Q: A phenylalanine sits in a loop of the target, NADH dehydrogenase subunit E from Halanaerobium. How does this antibody Fv meet it?

Target: MDEIIICVGSSCHLKGAEKVIEIFKEEKAKNNLDNIKISGSFCQGNCTEGVNIEINGQKIEAVNEENAGKIFKKHLLSDQNE

Starting Fv: VH: QVQLQESGPGLVKPSETLSLTCTVSGFTLDFDLDHWVRQAPGKGLEWLGVIDVFGRPRYNTPFTSRLTISVDTSKNQFSLKLSSVTAADTAVYYCARETVSGTYHWGQGTLVTVSS VL: EIVLTQSPDFQSVTPKEKVTITCRASQSVDNVLHWYQQKPDQSPKLLIKHASTLLSGIPSRFSGSGSGTDFTLTINSLEAEDAATYYCQQADTYPYTFGQGTKLEIK

A model of the two together, with the target as the first chain:
Amino acid sequence: MDEIIICVGSSCHLKGAEKVIEIFKEEKAKNNLDNIKISGSFCQGNCTEGVNIEINGQKIEAVNEENAGKIFKKHLLSDQNE
Amino acid sequence: QVQLQESGPGLVKPSETLSLTCTVSGFTLDFDLDHWVRQAPGKGLEWLGVIDVFGRPRYNTPFTSRLTISVDTSKNQFSLKLSSVTAADTAVYYCARETVSGTYHWGQGTLVTVSS
Amino acid sequence: EIVLTQSPDFQSVTPKEKVTITCRASQSVDNVLHWYQQKPDQSPKLLIKHASTLLSGIPSRFSGSGSGTDFTLTINSLEAEDAATYYCQQADTYPYTFGQGTKLEIK
Repeated sequence: MDEIIICVGSSCHLKGAEKVIEIFKEEKAKNNLDNIKISGSFCQGNCTEGVNIEINGQKIEAVNEENAGKIFKKHLLSDQNE
Repeated sequence: QVQLQESGPGLVKPSETLSLTCTVSGFTLDFDLDHWVRQAPGKGLEWLGVIDVFGRPRYNTPFTSRLTISVDTSKNQFSLKLSSVTAADTAVYYCARETVSGTYHWGQGTLVTVSS
Repeated sequence: EIVLTQSPDFQSVTPKEKVTITCRASQSVDNVLHWYQQKPDQSPKLLIKHASTLLSGIPSRFSGSGSGTDFTLTINSLEAEDAATYYCQQADTYPYTFGQGTKLEIK
């Protein structure tokens, strides 16, 4: 089970958390990845350049509408040609 | 439709622990944050704290030593315990769920009176 | 902690008049400022989120403006049903805080 945790609440919702969530849900559905869990947790204070996330425990900063799709592919589809 | 309902004893004796549960119906929380807010009679709103789906809380500073917020995601419930209460803790207690879009869904509130 | 100071504390107004309520933050909260209406014995009701975004189902006579430290709630043509206490809330920085409230009464 792969797990994506997206920073929500506080100032992170203004940095595009909702859009990032939409993109990740869309990529999950598009790729039929039913074993990916996407959840929210509140920010730890480093949301200056975008949304902070964790994928399987790996922290990734500065996620936004423009790079979210590439980040999803890199971390969750890296062993597949999609 | 999301609905929140507070439950618990309406009367608590001084020095004891105030304990409330909020039950949420309508959908399962994955991105939402759960809050407790109170309002003393005739006074304004006071934010107590927040908890995420993983059970990680953040408390308003005056309450860090007395307040515990917890979550039971299997029951779609979250709870408040406030220890060592005094008459100053008499208030209407509200639970609320903050969505990722900045919308809040509030419970009806429950009055808790601290009295001998 | 970010202190929110509302003005006025109380106002008695005639129906159809324009009402302006201000909220001043002790430090910048960007636009992460919300406005609530609370009627007696009811929970708070969110009217406006993020300074100026009107929630679905809220009458268009309500509007909000401002950013940073100075914010305004406006009711362009007051209706009798608008008698309530109004609160601003910042959700930019933990702990979240509320203004002290503004009570509106109808003459």

A: That is Phe42, surrounded by heavy-chain Leu33, Val50, Asp52 and Arg58 and light-chain Tyr94. Nearby, heavy-chain Phe31 lies across a target helix and strand. None of these binders has been made or tested; all structures and binding effects are predictions.

Numbering is sequential along each chain, and residues without a chain label belong to the target. Each variant builds on the template, the best design so far.

Q: Is the heavy-chain F31S/V100N variant worse at binding than the template?

A: Yes, it is predicted to be far worse. In the template, heavy-chain Phe31 contacts Ile21, Lys25 and Ile38 through Gly40, while heavy-chain Val100 meets Val8 and Glu18. The variant cannot be placed reliably. Lost hydrophobic packing is a plausible cause, but neither substitution can be singled out.

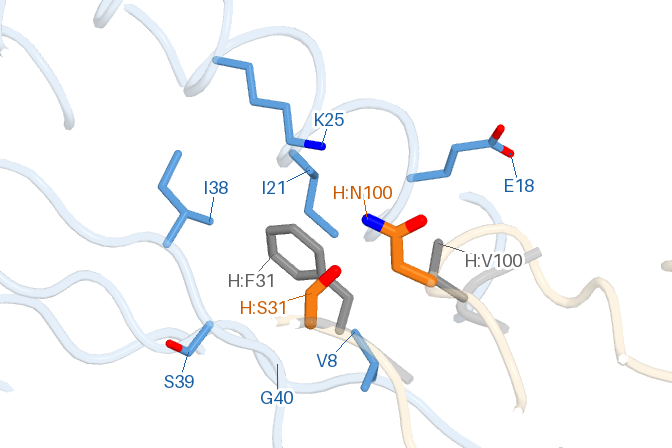
Heavy-chain F31S/V100N near Val8, Glu18, Ile21 and Ile38, with old side chains gray, new ones orange and target residues blue. In every panel, a dashed line is a polar contact in that particular model; the text follows the consensus of the predictions, so the two can differ.

Q: Does light-chain H50Y help or hurt?

A: Neither, by prediction, so the template stays. This CDR-L2 histidine rests against helical His13 and Leu14. Tyrosine keeps both contacts and adds packing and a backbone hydrogen bond at Ser10, while heavy-chain Val50 loses touch with Phe42.

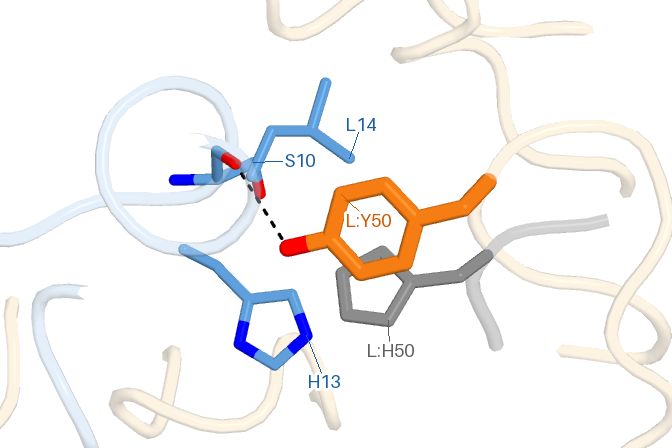
Light-chain H50Y beside Ser10, His13 and Leu14.

Q: What is the impact of heavy-chain L33I on binding strength?

A: Predicted strength is essentially unaffected, and leucine stays. At this CDR-H1 position, isoleucine keeps Phe42 and trades Val8 for Ser41. A hydrophobic side chain of the same size seems to serve about equally well.

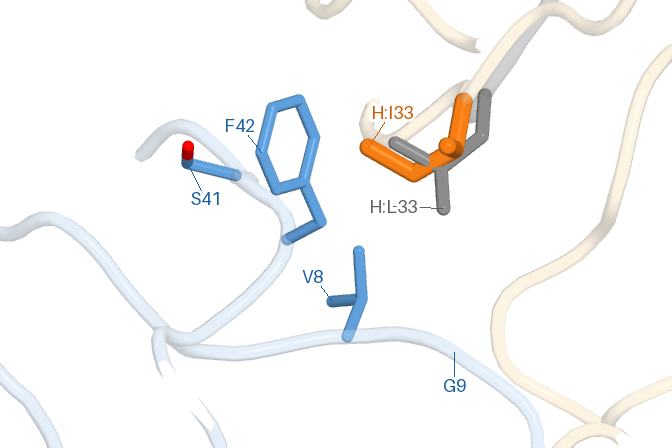
Heavy-chain L33I among Val8, Ser41 and Phe42.

Q: Is the heavy-chain S101N variant worse than the template?

A: No, it is modelled as equivalent and is not kept. Serine in this CDR-H3 position only grazes Glu18, and asparagine grazes both Glu18 and His13. Heavy-chain Phe54 gains a contact with Glu3, without evident benefit.

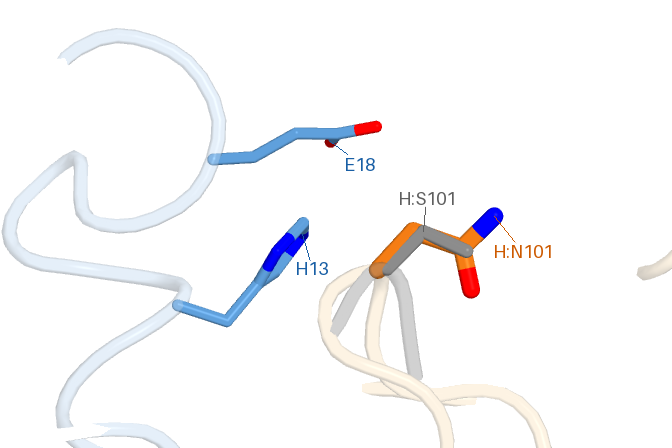
Heavy-chain S101N near His13 and Glu18.

Q: Does heavy-chain V50Y/V100W help or hurt?

A: It hurts predicted binding greatly. Heavy-chain Val50 sits against Phe42, and heavy-chain Val100 against Val8 and Glu18. Large aromatic rings may overcrowd these spots, but there is no dependable structure to confirm that or to divide the blame.

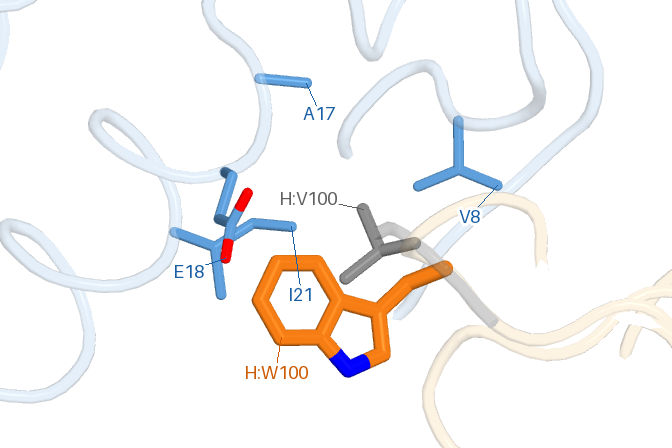
Heavy-chain V100W with Val8, Ala17, Glu18 and Ile21.

Q: How does heavy-chain P57T/light-chain N31L affect binding strength?

A: Computed strength increases, and this becomes the template. Heavy-chain position 57 only brushes Phe42 before and after, and light-chain Leu31 touches Leu14 less than asparagine does. The gains appear elsewhere in CDR-H2, where heavy-chain Phe54 reaches Glu3 and heavy-chain Arg56 settles against Phe42. The benefit may be indirect, and it can only be credited to the pair.

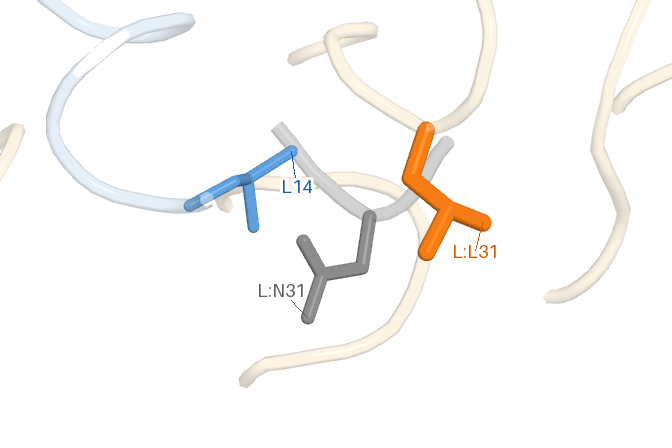
Light-chain N31L beside Leu14.

Q: Is the light-chain H34Y variant worse than this template?

A: No, its predicted binding is equivalent, so histidine stays. Both CDR-L1 side chains hydrogen-bond to Ser10. Tyrosine adds packing there, perhaps offset by losses: light-chain His50 gives up the bond it makes to the Ser10 backbone in this template, and heavy-chain Phe54 leaves Glu3.

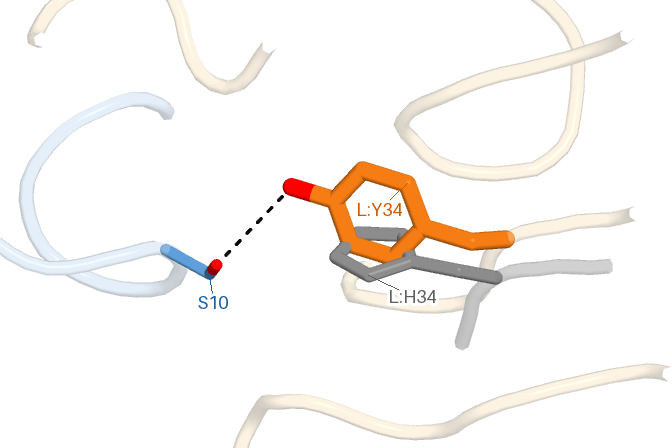
Light-chain H34Y beside Ser10.

Q: Does light-chain V32T help or hurt?

A: Neither, according to the prediction, and it is not carried forward. Threonine is shaped much like valine and lies against the same Ser10 and Ser11. A new hydrogen bond from heavy-chain Arg58 to Gln44 brings no clear advantage.

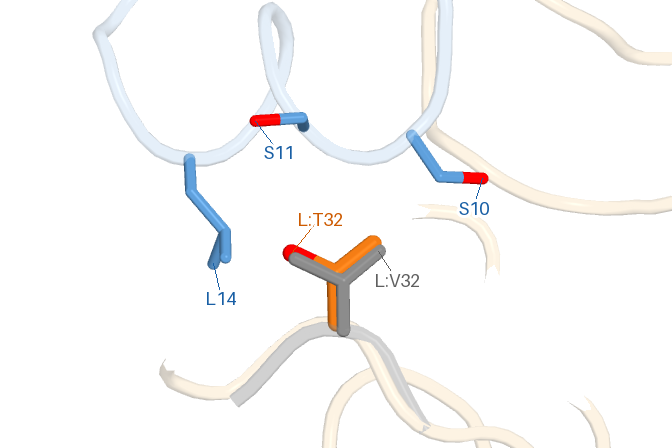
Light-chain V32T with Ser10, Ser11 and Leu14.

Q: What does heavy-chain L33D do to binding strength?

A: Predicted strength decreases sharply. Leucine nestles against Val8 and Phe42, whereas the aspartate variant has no trustworthy bound arrangement. Stripping water from a charged group to place it beside those nonpolar side chains is probably costly.

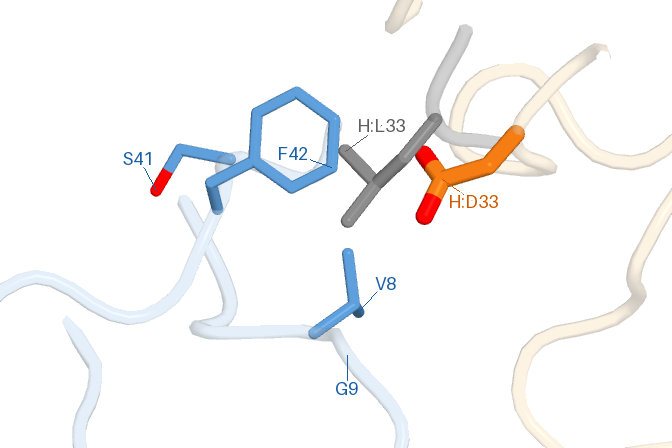
Heavy-chain L33D among Val8, Gly9, Ser41 and Phe42.

Q: Is the heavy-chain F54L variant worse than the template?

A: No, it is predicted to be better and becomes the template. Phenylalanine spans the strand residues Glu3, Ile5 and Ser39; leucine keeps only Ile5. Meanwhile, heavy-chain Arg56 gains a salt bridge with the target's Glu54. The smaller side chain may allow that pairing while preserving a hydrophobic contact.

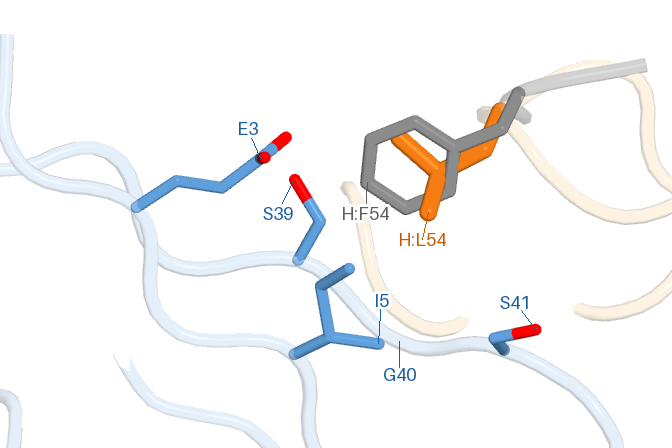
Heavy-chain F54L near Glu3, Ile5 and Ser39.

Q: Does heavy-chain Y104F help or hurt?

A: It helps modelled binding and joins the template. Removing the hydroxyl from this CDR-H3 residue removes a hydrogen bond to Ser10, leaving a glancing contact. The contacts do not explain the gain.

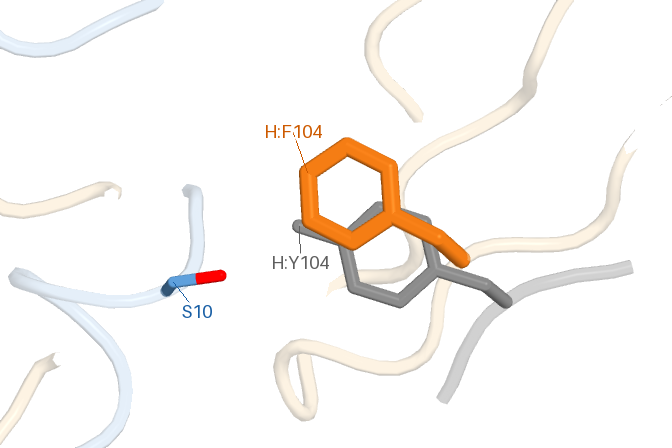
Heavy-chain Y104F beside Ser10.

Q: What is the impact of heavy-chain L33W?

A: Expected binding strength falls steeply. Leucine fits against Val8 and Phe42, but no convincing placement emerges with tryptophan. Its double ring is probably too bulky, suggesting that hydrophobicity alone is not enough here.

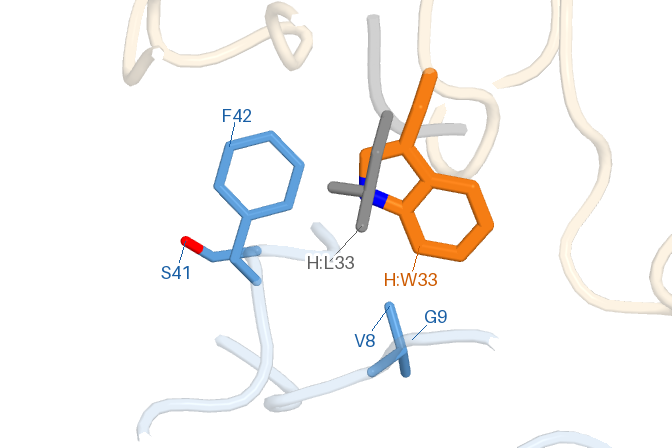
Heavy-chain L33W among Val8, Gly9, Ser41 and Phe42.

Q: Is the heavy-chain L33Q variant worse than the template?

A: Yes, its predicted binding is far worse. Yet glutamine keeps Val8 and Phe42, adds Ser41 and hydrogen-bonds to the Phe42 backbone, while light-chain Val32 gains Leu14. These additions may not repay the cost of burying a polar amide. Taken with isoleucine, aspartate and tryptophan, this points to a position that needs both moderate size and nonpolar character.

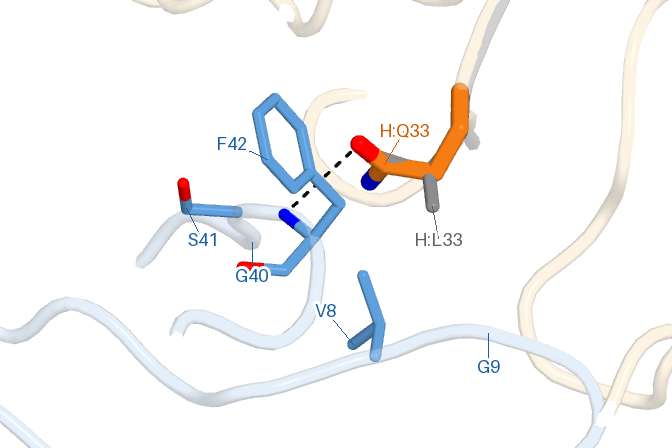
Heavy-chain L33Q with Val8, Gly40, Ser41 and Phe42.

Q: Does heavy-chain L29S help or hurt?

A: It helps in the prediction and is carried into the template. Neither leucine nor serine touches the target consistently, so contacts offer no explanation. An effect on the shape of CDR-H1, which also holds heavy-chain Phe31 and Leu33, is one possibility.

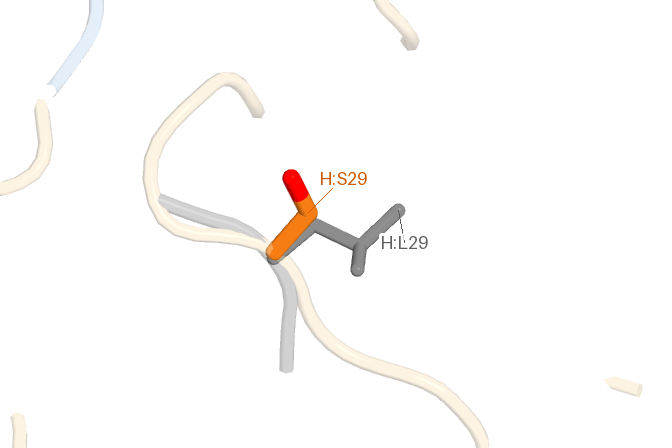
Heavy-chain L29S, with no target residue close enough to show.

Q: How does heavy-chain R56E affect binding strength?

A: Computed strength decreases, so arginine stays. Glutamate still lies against Phe42, but it loses the salt bridge to Glu54 and may repel that residue. Heavy-chain Asp52 gains a hydrogen bond to the Phe42 backbone, but heavy-chain Leu33 loses Ser41, heavy-chain Val100 loses Val8, and light-chain His50 loses its packing against Ser10.

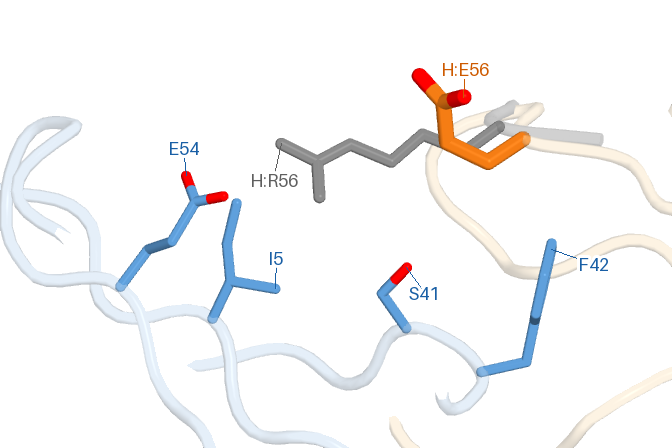
Heavy-chain R56E near Phe42 and Glu54.

Q: Is light-chain H50Y, made on the current template, worse at binding?

A: Yes, here it is predicted to be worse. Histidine already bonds to the Ser10 backbone and contacts Ser10, His13 and Leu14, so tyrosine adds nothing new, and heavy-chain Leu33 loses Ser41. That may not fully explain the drop. Since the same substitution is neutral in the starting design, its effect appears to depend on the surrounding sequence.

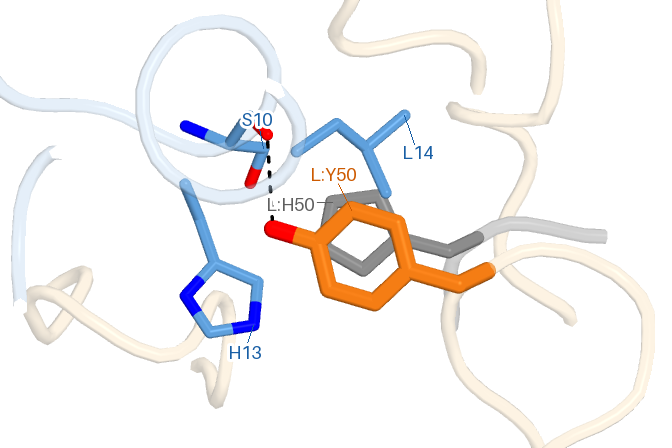
Light-chain H50Y with Ser10, His13 and Leu14.

Q: Which design is best overall?

A: The one combining heavy-chain L29S/F54L/P57T/Y104F with light-chain N31L. It is predicted to bind far better than the start, and its interface is modelled with confidence.

Its sequence: VH: QVQLQESGPGLVKPSETLSLTCTVSGFTSDFDLDHWVRQAPGKGLEWLGVIDVLGRTRYNTPFTSRLTISVDTSKNQFSLKLSSVTAADTAVYYCARETVSGTFHWGQGTLVTVSS VL: EIVLTQSPDFQSVTPKEKVTITCRASQSVDLVLHWYQQKPDQSPKLLIKHASTLLSGIPSRFSGSGSGTDFTLTINSLEAEDAATYYCQQADTYPYTFGQGTKLEIK

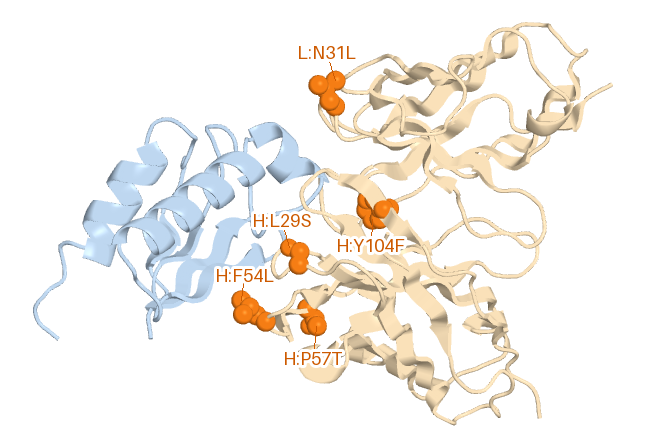
The final complex, with the target pale blue, the binder pale orange and side chains that differ from the start as orange spheres.

Q: What does this target want from a binder?

A: The predictions favor enclosing Phe42 with heavy-chain Leu33, Val50, Asp52, Arg56 and Arg58 and light-chain Tyr94. Heavy-chain position 33 does best with a medium aliphatic side chain, and position 56 with a positive charge facing Glu54. Alongside, heavy-chain Phe31 covers Ile21 and Ile38, heavy-chain Val100 meets Val8, and heavy-chain Asp30 pairs backbone to backbone with Gly40. Ser10 takes polar partners: heavy-chain Glu98 and light-chain His34 and His50.

They also favor heavy-chain Leu54 against Ile5, heavy-chain Phe104 and Ser29, and the pairing of heavy-chain Thr57 with light-chain Leu31.

On the heavy chain, they argue against charge, polarity or bulk at 33, a negative charge at 56, small polar residues at 31 and 100 together, and large aromatics at 50 and 100 together. Added contacts alone are a poor guide to predicted binding; the size and chemistry of a side chain must suit its surroundings.